Scientist: The target is polynucleotide kinase, possibly just one domain of it. Where does the binder sit?

Colleague: It covers an exposed strand and the neighbouring helix. The binder's fourth strand pairs with that strand, and its first helix lies against the target's helix. All structures and outcomes here come from prediction, and none is measured.

Scientist: The target sequence is: MTTAEQVHQDAVAGPKVTVVTVSGDRQHGKTHILLDLVAGELRRGRFVLYETSDWPVAQEHHRNLVDVHLMPGIDVLERVCRSANDLSVRHRFGGRVQFLSIGRSRSGAHYRADTYVFDDVPVPRELLYGPPARIYHAPRADDRLFW

The starting design, a 71-residue minibinder, is: MKKDDRYKKDYRFLSEIIQEILDSDPDDEDVVVKDKNDGVKIVVEIPDGGPTLTFRLGGHYFKIKIDDIPR

This is the structural model for those sequences.
């Protein structure tokens, strides 16, 4: 192992886990915000894992990311996958997102991402104390924070 | 018609502010109030626990809290 590899990891990933919590009185608006943030992560060359409650929800969010949040004249997409086992997008600037749902994730699929999104699902506790990451979270049943 | 199309630019503006806060070296004294399309005001407060954004969009209220987890 070299000193250059250690310095590179610290400079790219940063030293911390950051959690961005999106609360509101409406779930659809929260998902819209999350998908805009994902688009920004893709433009920044980041690898994103997007967790949802079930596969049909993941399919809908994948479609909306591509059709609504990524802009055809600005976001050049190198790959868009919509198969039974792969909901993903790869951006020309190196960013990519993989959509996942509870029950379809394999134990190895969540190891290393720059950014995690938990849309109406809980954040796994081990991520809070793991390697540096950015976490976007829209909590379930959190509408009472705004009255 | 697509839901929320009327507010698409306002949502994008918000996401850009969030990501600027996340990507910059934080300072604790910025308050940003924007009035766009007769209704979108974004107030950024930076208390000791980290930035909080509150805003109203499309008749709905949102709060965004940014927390750094200590090592």
């Amino acid at each position: 192992m070299t000193t250059a590899e250690q310095v590179h990891q610290d400079a790219v990933a940063g030293p911390k886990v950051t959690v961005v919590t999106v609360s509101g009185d409406r779930q659809h608006g929260k998902t819209h915000i999350l998908l805009d943030l994902v688009a920004g992560e893709l433009r920044r060359g980041r690898f994103v894992l997007y967790e949802t409650s079930d596969w049909p929800v993941a399919q809908e969010h994948h479609r909306n990311l591509v059709d609504v949040h990524l802009m055809p004249g600005i976001d050049v997409l190198e790959r868009v996958c919509r198969s039974a086992n792969d909901l993903s997008v790869r951006h020309r600037f190196g960013g990519r997102v993989q959509f996942l749902s509870i029950g379809r994730s394999r134990s190895g699929a969540h190891y290393r991402a720059d950014t995690y999104v938990f849309d109406d699902v809980p954040v796994p506790r081990e991520l809070l104390y793991g390697p540096p990451a950015r976490i976007y979270h829209a909590p379930r049943a959190d509408d009472r924070l705004f009255w | 018609m697509k839901k929320d199309d009327r507010y698409k630019k306002d949502y994008r503006f918000l996401s850009e502010i969030i990501q600027e806060i996340l990507d910059s070296d934080p300072d604790d004294e910025d308050v940003v109030v924007k009035d766009k399309n007769d209704g979108v005001k974004i107030v950024v407060e930076i208390p000791d626990g980290g930035p909080t954004l509150t805003f109203r969009l499309g008749g709905h209220y949102f709060k965004i809290k940014i927390d750094d987890i200590p090592r």

The first candidate has K to D at position 2, a loop residue that only grazes the target's D67. What happens?

Colleague: The predicted effect is neutral. The aspartate finds no lasting partner, so this charge seems to matter little. The parent sequence stays.

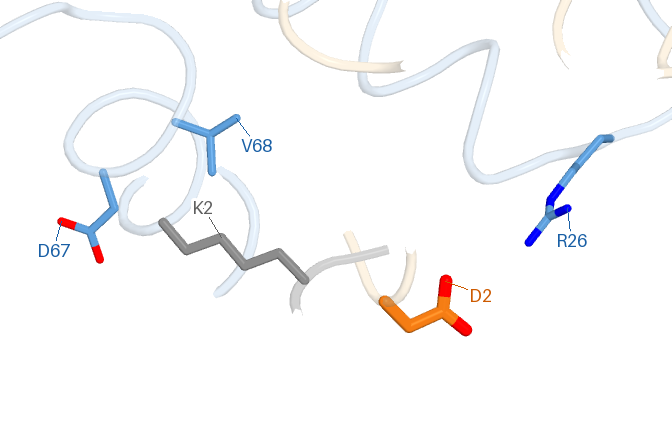
K to D at position 2 near the target's R26, D67 and V68, with the old side chain gray, the new one orange and target residues blue. Each close-up shows one of several predicted models, with close polar atoms joined by dashes; the text follows the consensus of the predictions, so the two can differ.

Scientist: What about Q to I at position 19? This helix glutamine rests on the target's L37, G40 and R44, and hydrogen bonds to E41, R44, Y136 and the L37 backbone.

Colleague: Predicted affinity increases, and this becomes the parent sequence. Isoleucine keeps the packing without the hydrogen bonds, and the binder's E16 gains salt bridges to the target's R43 and R44. Burying a nonpolar side chain beside L37 is probably worth more than those bonds were.

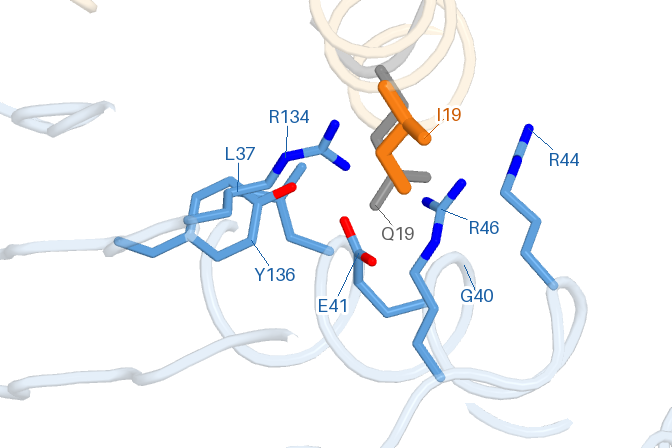
Q to I at position 19, with the target's L37, G40, E41, R44 and Y136.

Scientist: And R to T at position 71? That terminal arginine leans on the target's K16 and hydrogen bonds to its G130 backbone.

Colleague: The modelled interface is about as good as before, so the mutation is not kept. Threonine still touches K16, and the lost hydrogen bond appears dispensable.

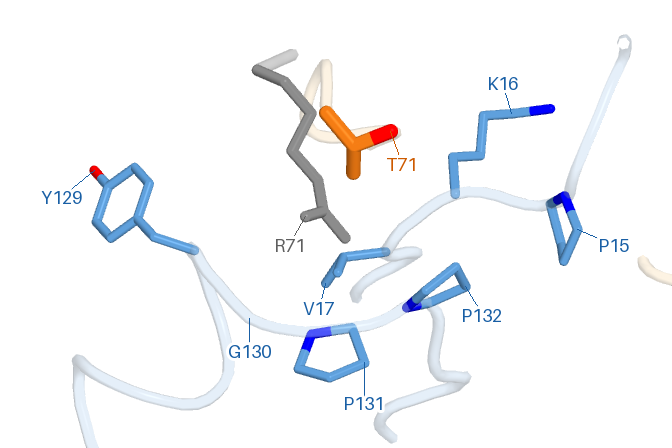
R to T at position 71, with the target's K16, G130 and P132.

Scientist: Next is D to S at position 68, in the pairing strand, where aspartate hydrogen bonds to the target's T18.

Colleague: That is predicted to weaken binding, and it is dropped. Serine touches the target's K16 but loses the bond to T18. Removing a negative charge beside that lysine may also cost something.

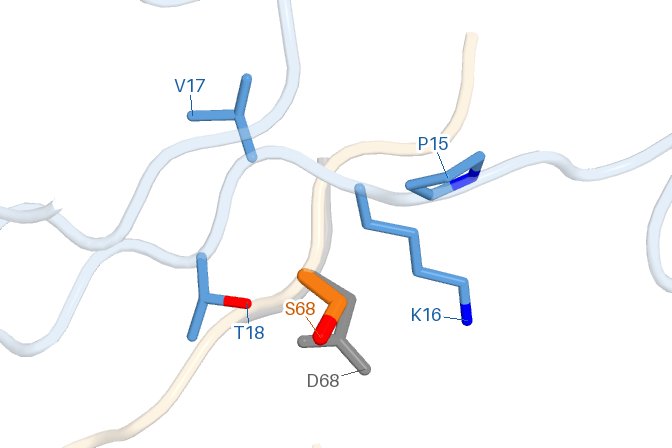
D to S at position 68, with the target's K16 and T18.

Scientist: Now take R to V at position 12, E to D at 16, K to Q at 63 and D to L at 68. On the target, the arginine touches M71 near the like-charged R43, the glutamate bridges R43 and R44, the lysine's backbone pairs with S23, and the aspartate bonds to T18.

Colleague: This candidate is less likely to bind, by the model, and is set aside. Valine and glutamine each add a hydrogen bond, but the shorter acid at 16 reaches only R44, and leucine merely rests against T18. Either loss could contribute, though the mutations cannot be separated.

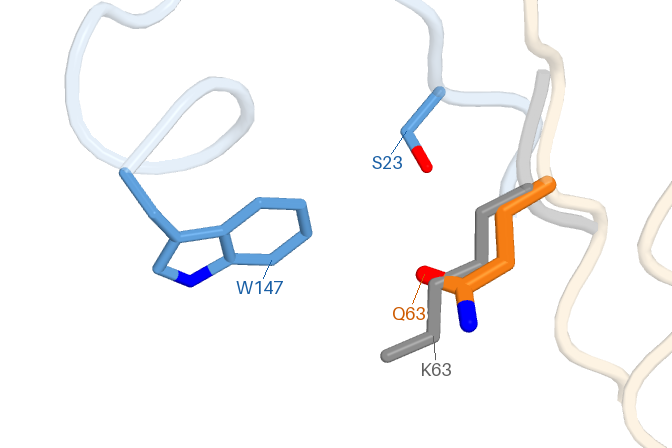
K to Q at position 63, with the target's S23 and W147.

Scientist: What of L to W at position 22 with D to S at 68? The helix leucine nestles against the target's V20, R134 and Y136, and the aspartate has its T18 bond.

Colleague: Predicted affinity decreases sharply, so the parent sequence stands. The binder has no reliable placement at all. Serine alone was milder, which suggests that tryptophan's bulk adds to the damage.

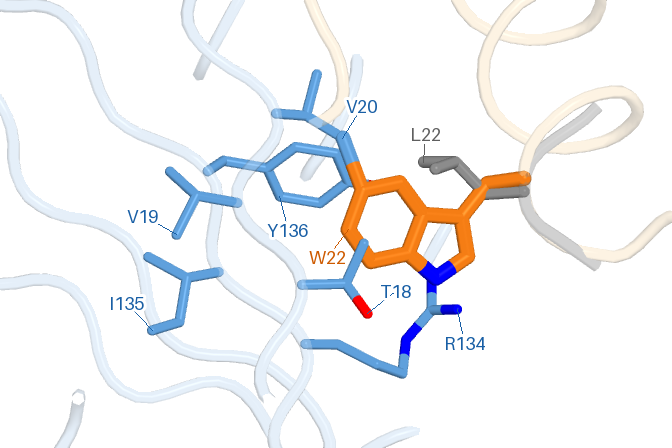
L to W at position 22, with the target's V20, R134 and Y136.

Scientist: Consider K to P at position 3 and K to I at 63. The first lysine has no stable contact, and the second pairs with the target's S23 through its backbone.

Colleague: The modelled interface improves, and both are carried forward. Proline settles against the target's H32, while isoleucine keeps the backbone pairing. The added contact may help, as may isoleucine's preference for strands, but neither is tested alone.

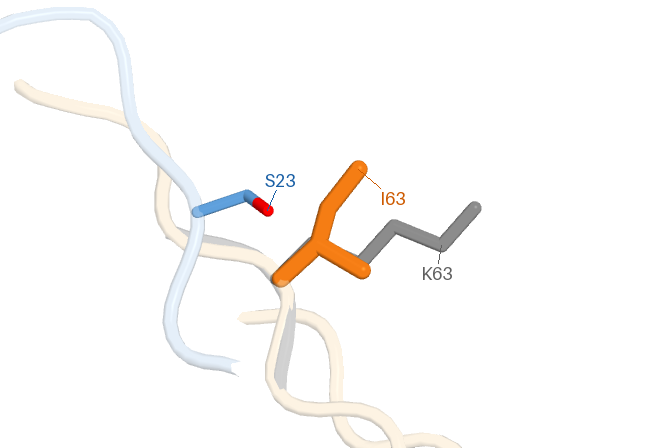
K to I at position 63, with the target's S23.

Scientist: Then come M to S at position 1, S to D at 15, D to Q at 67 and I to L at 69. On the target, methionine brushes H28, serine sits against D36 and L37, aspartate pairs with V19, and isoleucine pairs with V17 while touching V17 and V19.

Colleague: The predicted effect is strongly negative, and none is kept. The strand pairing survives, but the new D15 shifts to the target's G40 and R43. The binder's E16 loses both salt bridges, and its D23 loses the one to R44. An acid next to the target's D36 plausibly disturbs the helix, although the other mutations may share the blame.

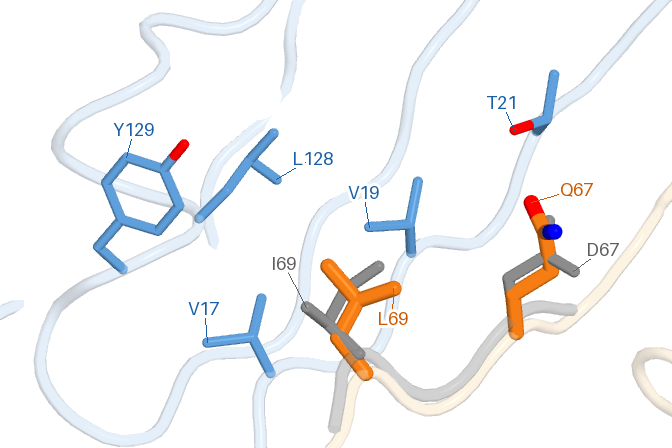
I to L at position 69 and D to Q at 67, with the target's V17, V19, T21 and L128.

Scientist: How about K to R at position 2, which holds no steady contact, together with L to W at 22, which sits on the target's V20, R134 and Y136?

Colleague: It is far less likely to bind, by the model, and is discarded. Again no dependable arrangement emerges. Position 2 tolerated a charge reversal, so tryptophan is the likelier cause.

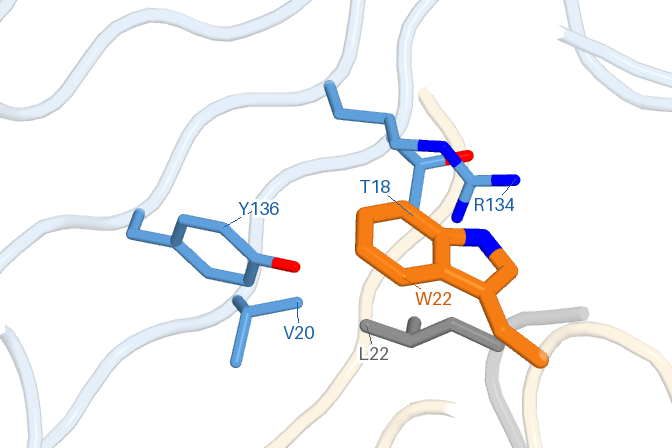
L to W at position 22, with the target's T18, V20, R134 and Y136.

Scientist: Suppose we combine E to K at position 16 and I to D at 19. The glutamate bridges the target's R43 and R44, and the isoleucine covers L37, G40, E41 and R44.

Colleague: The modelled interface deteriorates badly, leaving the parent sequence in place. Lysine finds no partner, and aspartate bridges R44 but gives up the other packing. Both look unsuitable, since one brings positive charge toward arginines and the other puts an acid on a partly nonpolar patch.

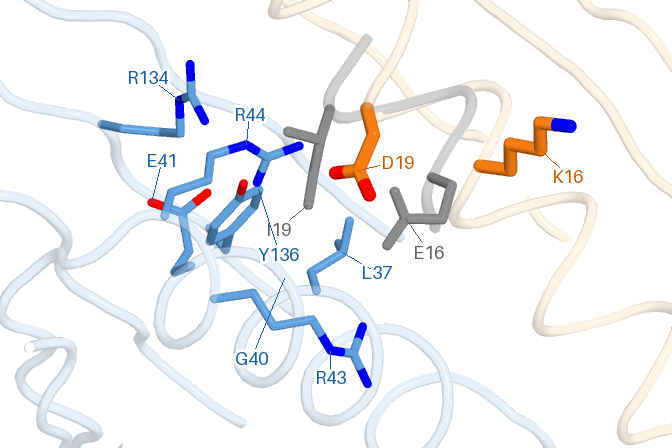
I to D at position 19 and E to K at 16, with the target's L37, E41, R43 and R44.

Scientist: And L to W at position 22 with Y to K at 61? The leucine has the same three neighbours, while the tyrosine skims the target's S23, G24 and D25.

Colleague: The pair is predicted to weaken binding greatly and is rejected. Tryptophan now adds contacts with the target's T18 and I135, and lysine's backbone pairs with D25, so the contacts don't explain the result. Still, every candidate with this tryptophan fares badly, which hints at crowding.

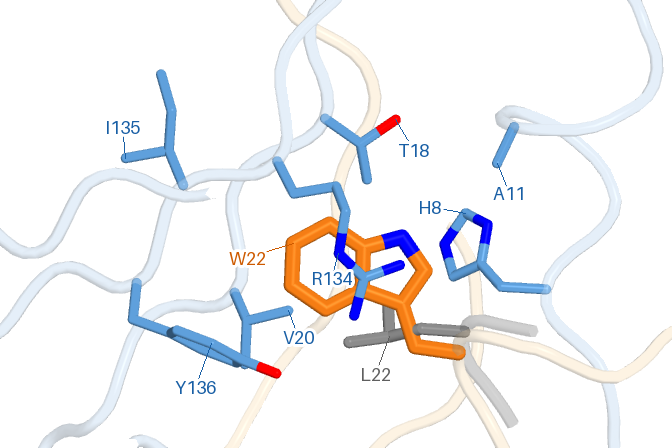
L to W at position 22, with the target's T18, V20, R134, I135 and Y136.

Scientist: What about Y to E at position 61 and D to E at 67? The tyrosine has only that glancing contact, and the aspartate's backbone pairs with the target's V19.

Colleague: The predicted effect is positive, and both join the parent sequence. Their own contacts are unchanged, while the binder's L14 replaces its F55 against the target's I33. That offers no clear explanation, though glutamate generally suits a strand better than aspartate.

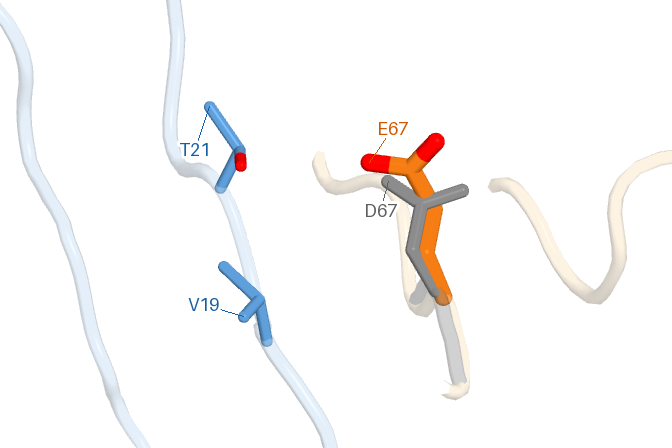
D to E at position 67, with the target's V19 and T21.

Scientist: Another candidate has K to L at position 2, D to E at 35, P to D at 47 and L to V at 57. Only the lysine touches the target, faintly, at H28.

Colleague: It is more likely to bind, by the model, and all four are kept. Leucine just grazes the target's N64, and the others make no steady contact. Elsewhere, the binder's M1 settles on H28 and its D25 bridges the target's K16, so the benefit may be indirect.

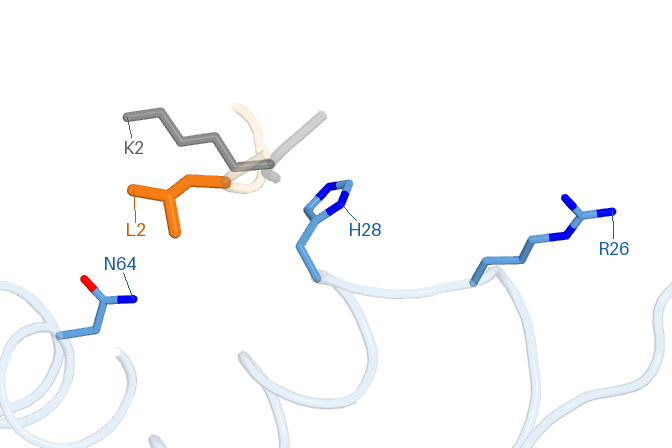
K to L at position 2, with the target's R26, H28 and N64.

Scientist: Take K to L at position 8 and K to E at 65. The first rests on the target's V68, and the second's backbone pairs with T21.

Colleague: Predicted affinity is essentially unchanged, and neither is adopted. Leucine only brushes the target's H32, and glutamate keeps the pairing, which presumably matters more there than charge.

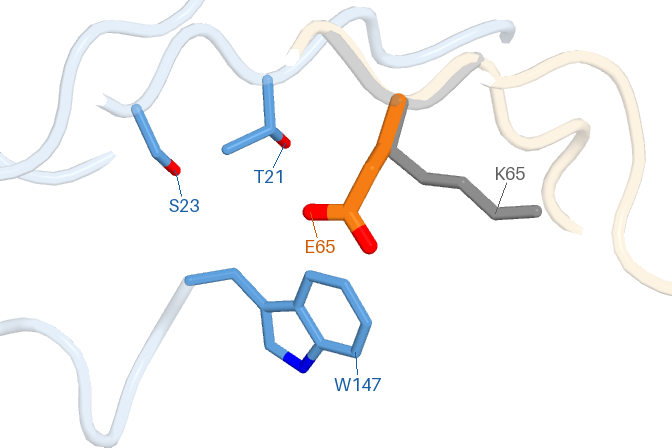
K to E at position 65, with the target's T21, S23 and W147.

Scientist: Now S to Q at position 15, I to W at 63, I to M at 64 and I to F at 69. On the target, serine touches D36 and L37, and the isoleucines respectively pair with S23, rest on V22, and contact V17, V19, L128 and Y129.

Colleague: Predicted affinity decreases steeply, so the parent sequence remains. Glutamine, tryptophan and methionine all add contacts, but phenylalanine loses its packing with V17 and Y129. The binder's L14, H60 and F62 also lose contacts. So much added bulk may spoil the fit, with no single culprit identifiable.

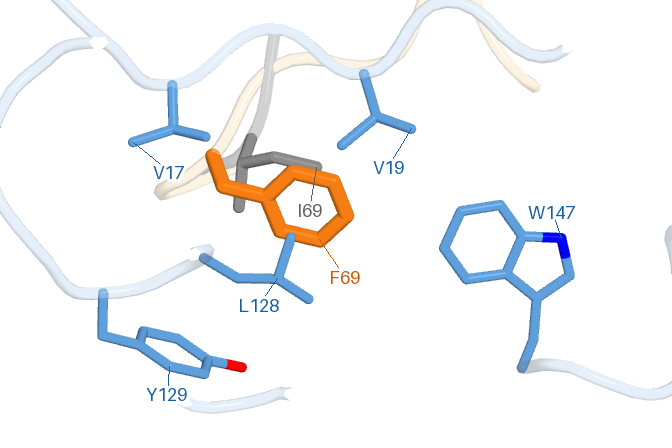
I to F at position 69, with the target's V17, V19, L128 and Y129.

Scientist: And H to L at position 60, where the histidine hydrogen bonds to the target's D25?

Colleague: The predicted effect is negligible, and histidine stays. Leucine leans on the target's R26, and the binder's E61 gains a backbone bond to D25, perhaps offsetting the loss.

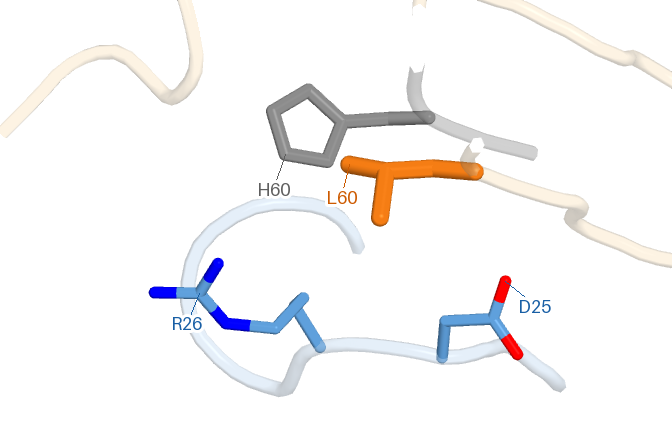
H to L at position 60, with the target's D25 and R26.

Scientist: Which design comes out best overall?

Colleague: The one that accumulates L2, P3, I19, E35, D47, V57, E61, I63 and E67. It is far more likely to bind than the start, by the model, and its interface is predicted with confidence.

Its sequence is: MLPDDRYKKDYRFLSEIIIEILDSDPDDEDVVVKEKNDGVKIVVEIDDGGPTLTFRVGGHEFIIKIEDIPR

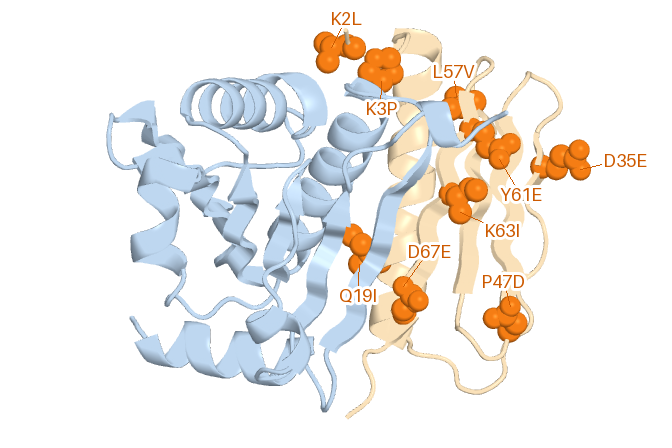
The final complex, with the target pale blue, the binder pale orange and side chains that differ from the start as orange spheres.

Scientist: So what does this target want from a binder?

Colleague: The predictions favor backbone pairing from binder positions 61 to 69 along the target's V17 to D25. Nonpolar F62, I64, I66 and I69 supply the packing, and aspartate at 68 meets the target's K16 and T18.

On the binder's helix, they favor Y11 and L14 against the target's I33, a small serine at 15, isoleucines at 18 and 19 against L37, and leucine at 22. Acids at 16 and 23 complement the target's cluster of R43, R44, R46 and R134.

They argue against replacing the aspartate at 68. From combined mutations only, they also caution against tryptophan at 22, acids at 15 or 19, lysine at 16 and several bulkier strand residues at once. Extra contacts alone do not assure better predicted binding.